# Side-chain swaps in a minibinder against an Azonexaceae LuxR-type protein

The target was an HTH luxR-type domain-containing protein from Azonexaceae.

Target sequence: MAAFLVSPSGRILDIDERSAAFLRAGGVLEIRHNQIRAATPEFNDMLLKAIERAALGSKAETLICQGNAPRQTRYTLLLEPSLHGAQPSQGQSQNVACLVFPLGRRRIASARQLMSMFGLSAAEARLARALCHGETLEEFASAQGVKIPTVKTQLRAVFAKTQTDRQVTLVALISGIPPLR

Starting binder sequence: QKLSLKRVIMLFGRLMARFAKNPSDDEDVEVAEDIREEFAELWEEHPEEFSDADKRDFRSADRLVERIAERR

The two are predicted to dock like this:
């Protein structure tokens, strides 16, 4: 998922690299010149108006949008006004917290479940889950602040421990495991 | 201004409670289930950022989502 903070006009005030990588992978939202924007003009207008409403109002706004990637993944955008309990009836604009995550995504086995089943380390389980969520090795490496050769070494360990030899097979294996509650 | 992980945890708890209490359709139930999954993932990845109060809030919201999902 992505979590970030915007001004009432949609300027990025705070975002981490994991969130930025998630937005790039989804293809629904992008950041240009420190401004959040949607991939299509219609959604961009809806997004900016919803941010403005959240900034002026007392309640959260919710948008559902569809990605342009080869998969038509739907996303939930949650827009929450001020986190400090400001007086919303004062007419002052508030900064807006944004949460973005996939809608209706099939749940996969947790990192703890994968560690237990395959003897993965916590880092290896995170990588395996990231791949099942459609992240590239480059995106994962960037989000974790590590170099690609490090991620490739982790992936080889994951393959050895899951008895798989390619990413497609790994993703199919893990996605077929019923998640524990 | 920064959006701390603590604040993200709090936002997810609030959103779970909102969607779990007043689901208007099957899409609201699906959103509540997806919020629970993201919240559980945050807890698993960042266990030290969850206070005892955050853990209680998660468990309470998780039970509420379970009851709603069982009604389907």
């Amino acid at each position: 998922m992505a979590a970030f903070l915007v001004s009432p006009s949609g300027r990025i005030l705070d975002i981490d690299e994991r969130s930025a990588a998630f937005l790039r992978a989804g293809g629904v939202l992008e950041i240009r010149h420190n401004q959040i924007r949607a991939a299509t003009p219609e959604f961009n207008d809806m997004l900016l108006k919803a941010i403005e409403r959240a900034a002026l109002g007392s309640k959260a706004e919710t948008l559902i949008c569809q990605g342009n990637a080869p998969r038509q993944t739907r996303y939930t955008l949650l827009l929450e006004p001020s986190l400090h309990g400001a007086q919303p009836s004062q007419g002052q604009s508030q900064n807006v917290a944004c949460l973005v995550f996939p809608l209706g995504r099939r749940r996969i086995a947790s990192a703890r479940q994968l560690m237990s089943m395959f003897g993965l380390s916590a880092a290896e389980a995170r990588l395996a889950r990231a791949l099942c969520h459609g992240e590239t090795l480059e995106e994962f490496a960037s989000a974790q602040g590590v170099k690609i050769p490090t991620v490739k070494t982790q992936l080889r360990a994951v393959f050895a421990k899951t008895q798989t030899d390619r990413q497609v097979t790994l993703v199919a294996l893990i996605s077929g495991i019923p998640p524990l509650r | 201004q920064k959006l701390s992980l603590k604040r993200v945890i709090m936002l997810f708890g609030r959103l779970m409670a909102r969607f779990a209490k007043n689901p208007s359709d099957d899409e609201d139930v699906e959103v509540a289930e997806d919020i629970r999954e993201e919240f559980a993932e945050l807890w698993e990845e960042h266990p030290e950022e969850f206070s005892d109060a955050d853990k209680r809030d998660f468990r309470s919201a998780d039970r509420l989502v379970e009851r709603i999902a069982e009604r389907r």

All structures and binding changes described here came from a model's predictions for each variant, not from measurements.

## The two binding helices

Step 1 made the swaps I35F and E44D, and predicted affinity fell sharply. Binder I35 had rested against target L78 and F101, while binder E44 had hydrogen-bonded to the backbone of target R112. The variant could not be placed reliably, so neither the bulkier ring nor the shorter acid could be singled out. The starting sequence remained the working design.

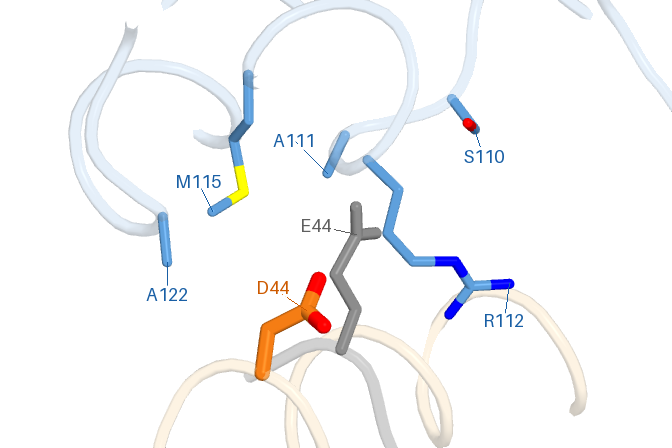
E44D near target A111 and R112, with the old side chain gray, the new one orange and target residues blue. Throughout, dashed lines are the polar contacts of just the one model drawn; a bond that most other predictions lack is treated as absent in the text.

Step 2 combined L15S with A69L, and predicted binding was stronger. Binder position 15 traded a nonpolar contact with target L78 for a hydrogen bond to target E80, whose salt bridge passed from binder R14 to binder R18. Position 69 had no steady contact in either form, making serine the likelier, though unisolated, cause. Both swaps entered the working design.

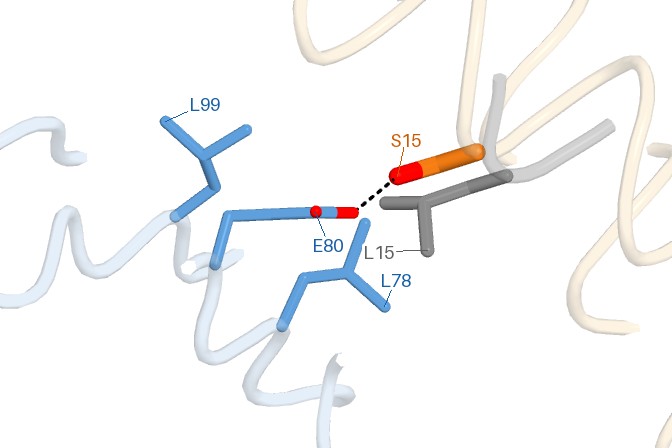
L15S with target L78, E80 and L99.

Step 3 tried E27V and E41D, leaving predicted affinity essentially unchanged. Valine kept the binder's contact with target I64 but gave up a salt bridge to target R74, suggesting that this bridge was dispensable. Either acid at binder position 41 only grazed target R129. Neither swap was kept.

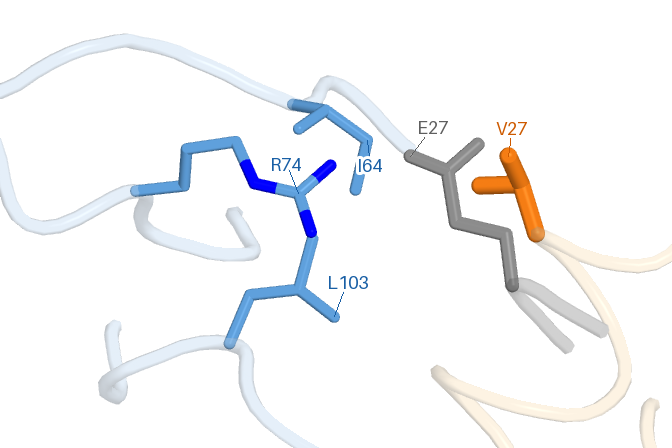
E27V with target I64, R74 and L103.

In step 4, D34G, E41D and E45A together raised predicted affinity. Binder D34 had leaned on target F101 and L103 and hydrogen-bonded to the G104 backbone; glycine only brushed F101 and P102. Binder A45 lost the glutamate's salt bridge to target R126. However, binder D41 now paired with target R105 and R129, and binder E38 with R105. Removing the side chain at 34 may have let the second helix settle nearer these arginines. All three swaps were carried forward.

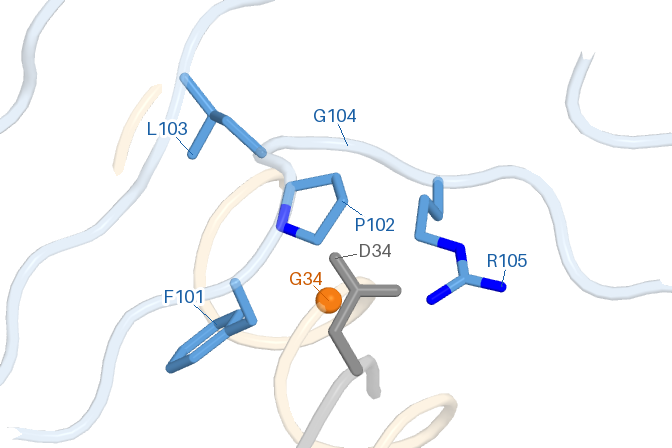
D34G beside target F101 through R105.

## Around target E80, M1 and the nearby strands

Step 5 introduced S15D and L42F, and the predicted effect was strongly negative. Binder S15's hydrogen bond to target E80 gave way to two negative charges side by side, a plausible source of repulsion. Binder F42 still touched target M1, but the binder shifted, and its Q1 and L3 lost contacts. The working design stayed as it was.

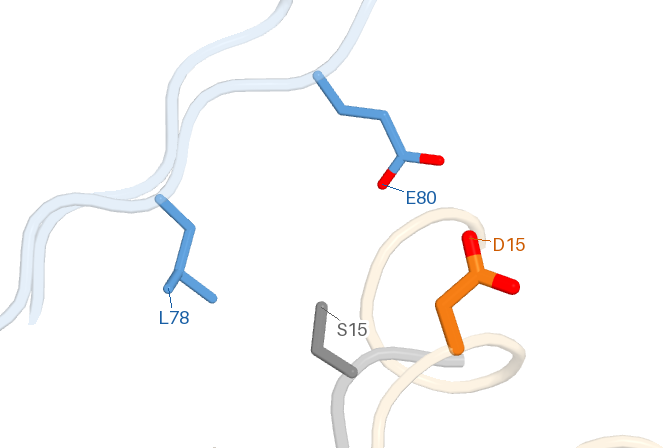
S15D with target L78 and E80.

With L11R, E27D and E33T in step 6, predicted binding was much weaker. Binder L11 had lain against target E80, binder E27 had paired with target R74, and binder E33 had skimmed target G104 and R105. Arginine might seem a natural partner for E80, but no dependable complex emerged to show what went amiss. The swaps were dropped.

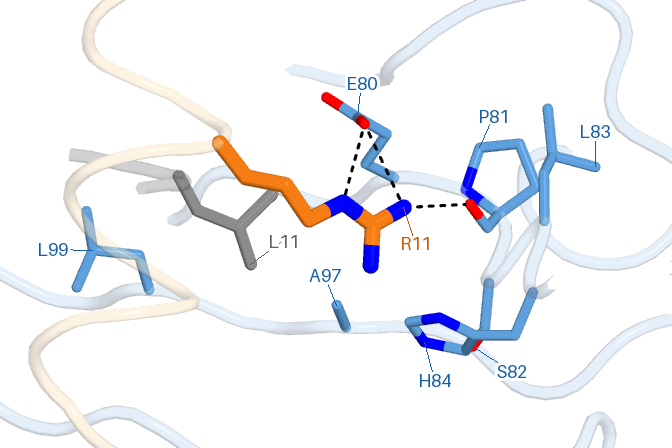
L11R with target E80 through H84, A97 and L99.

Step 7 paired F12L with L42F, and predicted affinity decreased. Binder F12 had spanned target M1, L99 and F101, whereas leucine no longer reached F101, suggesting that this hydrophobic patch suited a larger ring. Binder F42 kept the M1 contact, while binder E37 and E38 lost their hold on target R105. Neither swap was adopted.

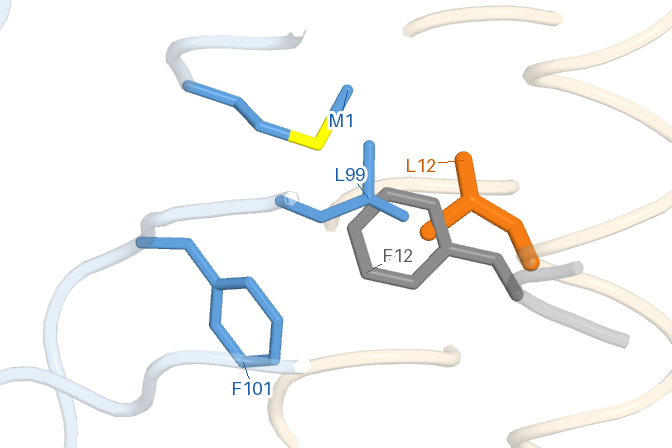
F12L with target M1, L99 and F101.

Step 8, L3K with E37S, was expected to reduce affinity. Binder L3 had nestled against target A3, F4 and A97, with a backbone hydrogen bond to target D14. Lysine held none of these, and binder Q1 and K2 lost contacts too. Serine at 37 gave up a salt bridge to target R129 and close contact with R105, R107 and H133. Either loss could have mattered, and both swaps were discarded.

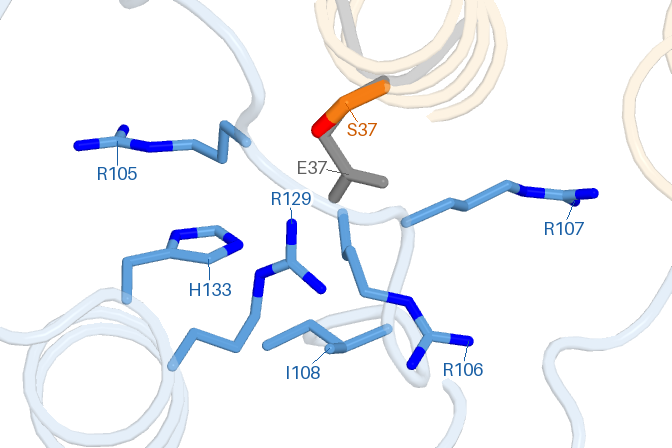
E37S with target R105 through I108, R129 and H133.

For V8I and R18M in step 9, the predicted effect was negative. Binder I8 kept target A3 and additionally reached L99, but methionine removed binder R18's salt bridge to target E80 and found no steady partner. The lost charge pair seemed the likelier cause. The working design was unchanged.

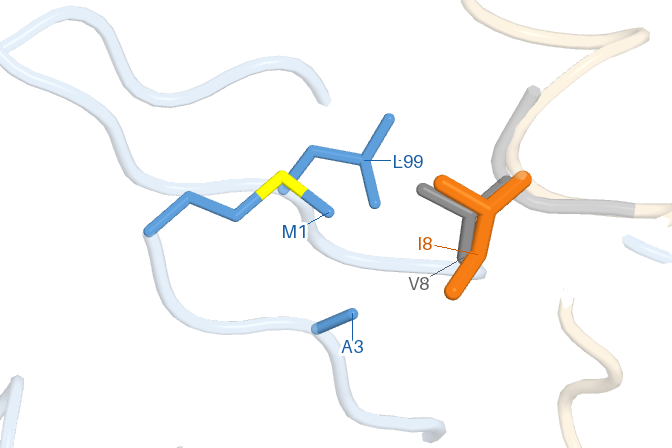
V8I with target M1, A3 and L99.

## The target's I64 patch and the binder's N-terminus

Step 10 brought in E30K and V31I, and predicted affinity increased. Binder K30 gave up the glutamate's salt bridge to target R74 but kept contact with L103 and a backbone hydrogen bond to G104. Binder I31, one carbon larger than valine, reached target I64 as well as T76, and binder R7, M10 and R14 gained contact with target L83. The closer fit may have outweighed the lost salt bridges, including those of binder E37 and E38. Both swaps joined the working design.

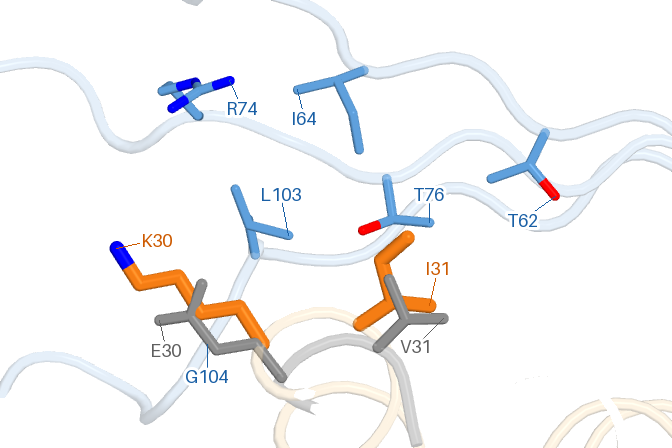
V31I and E30K with target I64, R74, T76, L103 and G104.

After Q1H, K2N and E27F in step 11, predicted affinity fell steeply. Binder Q1 had touched target L5 and hydrogen-bonded to N95, and binder K2 had rested on target D14; their replacements made only glancing contact. Binder F27 kept target I64 and added L103, so the loosened N-terminus was the more visible explanation. None of the swaps was retained.

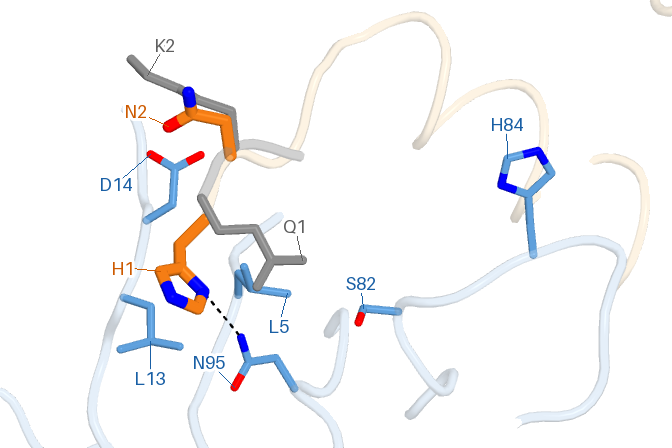
Q1H and K2N with target L5, L13, D14 and N95.

## The target's hydrophobic face and arginine loop

Step 12 combined F19V, D41E and L42F, giving far weaker predicted binding. Binder F19 had covered target T62 and L78, binder D41 had paired with target R106, and binder L42 had lacked a steady partner. The model found no trustworthy placement, leaving each swap's share unresolved, and all were set aside.

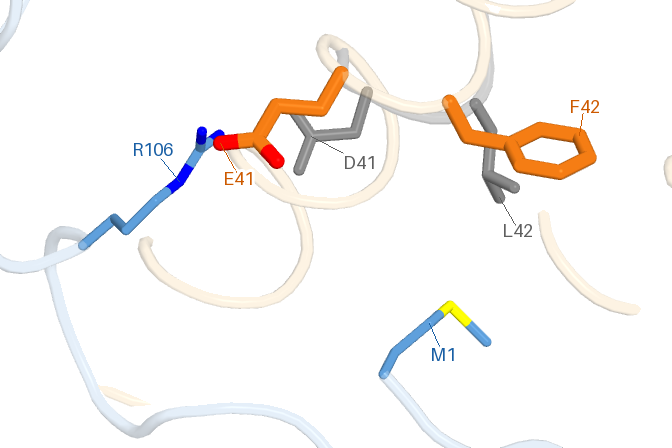
D41E and L42F with target M1 and R106, the variant laid onto the earlier design's pose.

Step 13 tested V8L and E37Q, and predicted affinity decreased. Binder L8 added target M1 and A3 to its L99 contact, and binder Q37 lay against target R105, which the glutamate had only grazed. Binder M10 and R14, however, left target L83. A larger residue at 8 may have nudged the first helix, but the contacts gave no clear explanation. The swaps were not kept.

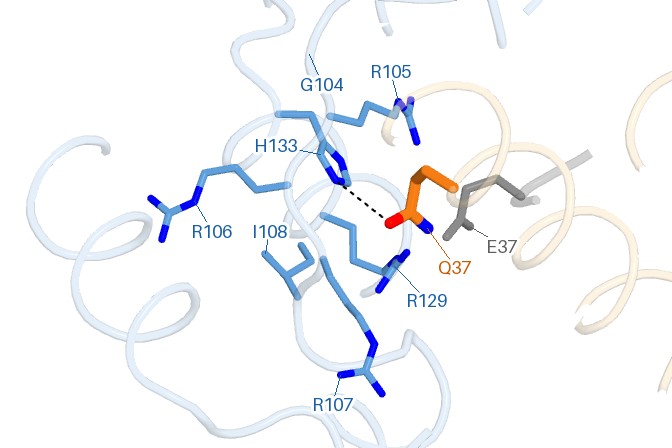
E37Q with target G104 through I108, R129 and H133.

F19V and D41W, in step 14, were expected to reduce affinity. Valine lost binder F19's contacts with target T62 and L78, probably because it was too short. Tryptophan gave up the salt bridge to target R106 and scarcely met the target's R18. Binder R7 and M10 also left target L83, and the working design stood.

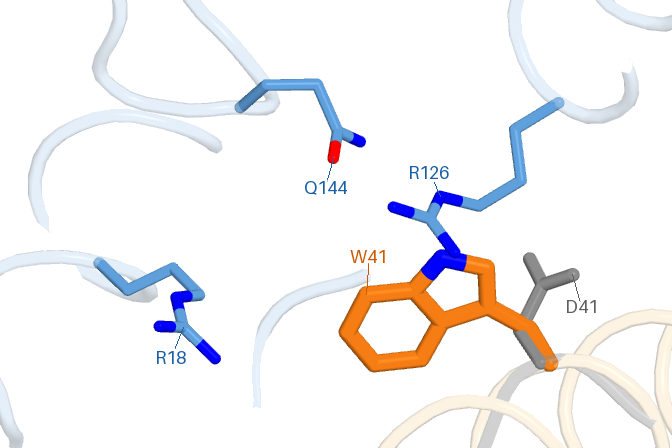
D41W with target R18, R126 and Q144, the old binder laid onto the new pose.

Step 15 made I31L and L42F, with a large negative predicted effect. Binder I31 had fitted against target I64 and T76, and binder L42 had no steady contact; the variant yielded no reliable complex. Leucine's different branching might have fitted poorly, but every variant containing L42F had lost predicted affinity, so the cause stayed open. Both swaps were rejected.

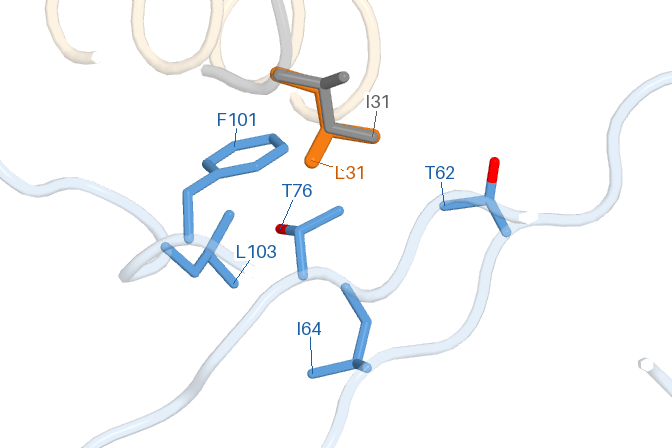
I31L with target T62, I64, T76, F101 and L103.

With F19Y and I31M in step 16, predicted affinity dropped markedly. The binder's original residues had covered target T62, L78, I64 and T76. An added hydroxyl or a longer, flexible chain may have disturbed that fit, though the variant's position was too uncertain to tell. Neither swap went forward.

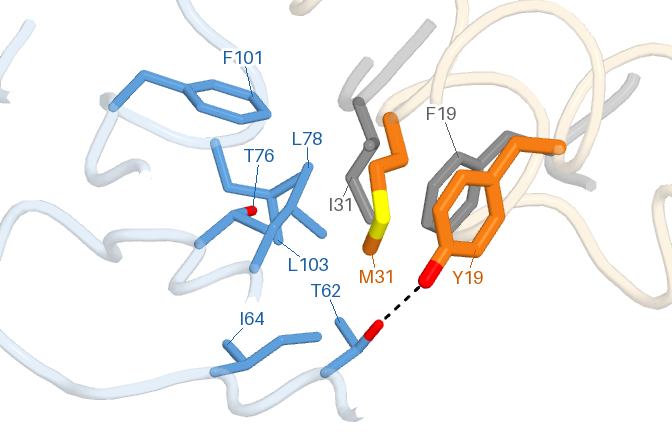
I31M and F19Y with target T62, I64, T76 and L78.

Step 17 paired F12H with R36L, and predicted binding was much weaker. Binder L36 removed a like-charge encounter with target R105 and touched R107, seemingly helpful changes. Binder H12, however, lost target F101 and put a polar ring against M1 and L99, while binder contacts with target A97 and L83 disappeared. Histidine was the likelier liability, and both swaps were discarded.

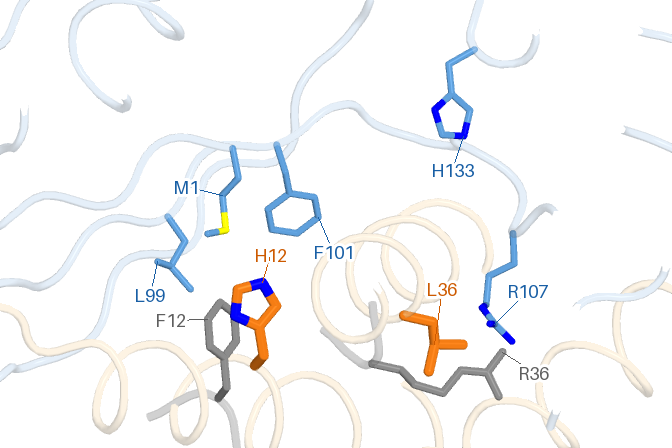
F12H and R36L with target M1, L99, F101, R107 and H133.

## What the target wants from a binder

The best design overall came from step 10 and carried L15S, E30K, V31I, D34G, E41D, E45A and A69L. Its interface was modelled with confidence, and its predicted binding was far stronger than at the start.

Final binder sequence: QKLSLKRVIMLFGRSMARFAKNPSDDEDVKIAEGIREEFADLWEAHPEEFSDADKRDFRSADRLVERILERR

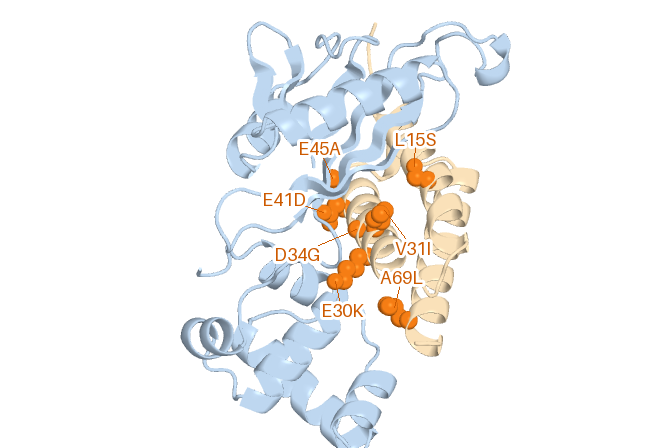
The whole final complex, target pale blue and binder pale orange, with side chains that differ from the start as orange spheres.

Swaps always came in groups, so individual preferences remain inferences. The predictions favored hydrophobic binder residues along the target's strands: L3 against A3, F4 and A97; F12 across M1, L99 and F101; F19 over T62 and L78; I31 against I64 and T76; and I35 on F101.

Around target E80, they favored binder L11, a small hydrogen-bond donor at 15 and arginine at 18. Binder Q1 and K2 held target N95 and D14, while binder R7, M10 and R14 lined target L83. Beside the target's 101–106 stretch, the favored combination had glycine at binder position 34 and aspartate at 41, facing the arginines.

The predictions argued against an acid at binder position 15, smaller or more polar residues at 12 and 19, a charge at 3, and phenylalanine at 42. Extra bulk at 8 or 27 added contacts without raising predicted affinity in the combinations tried, whereas salt bridges to target R74 appeared expendable.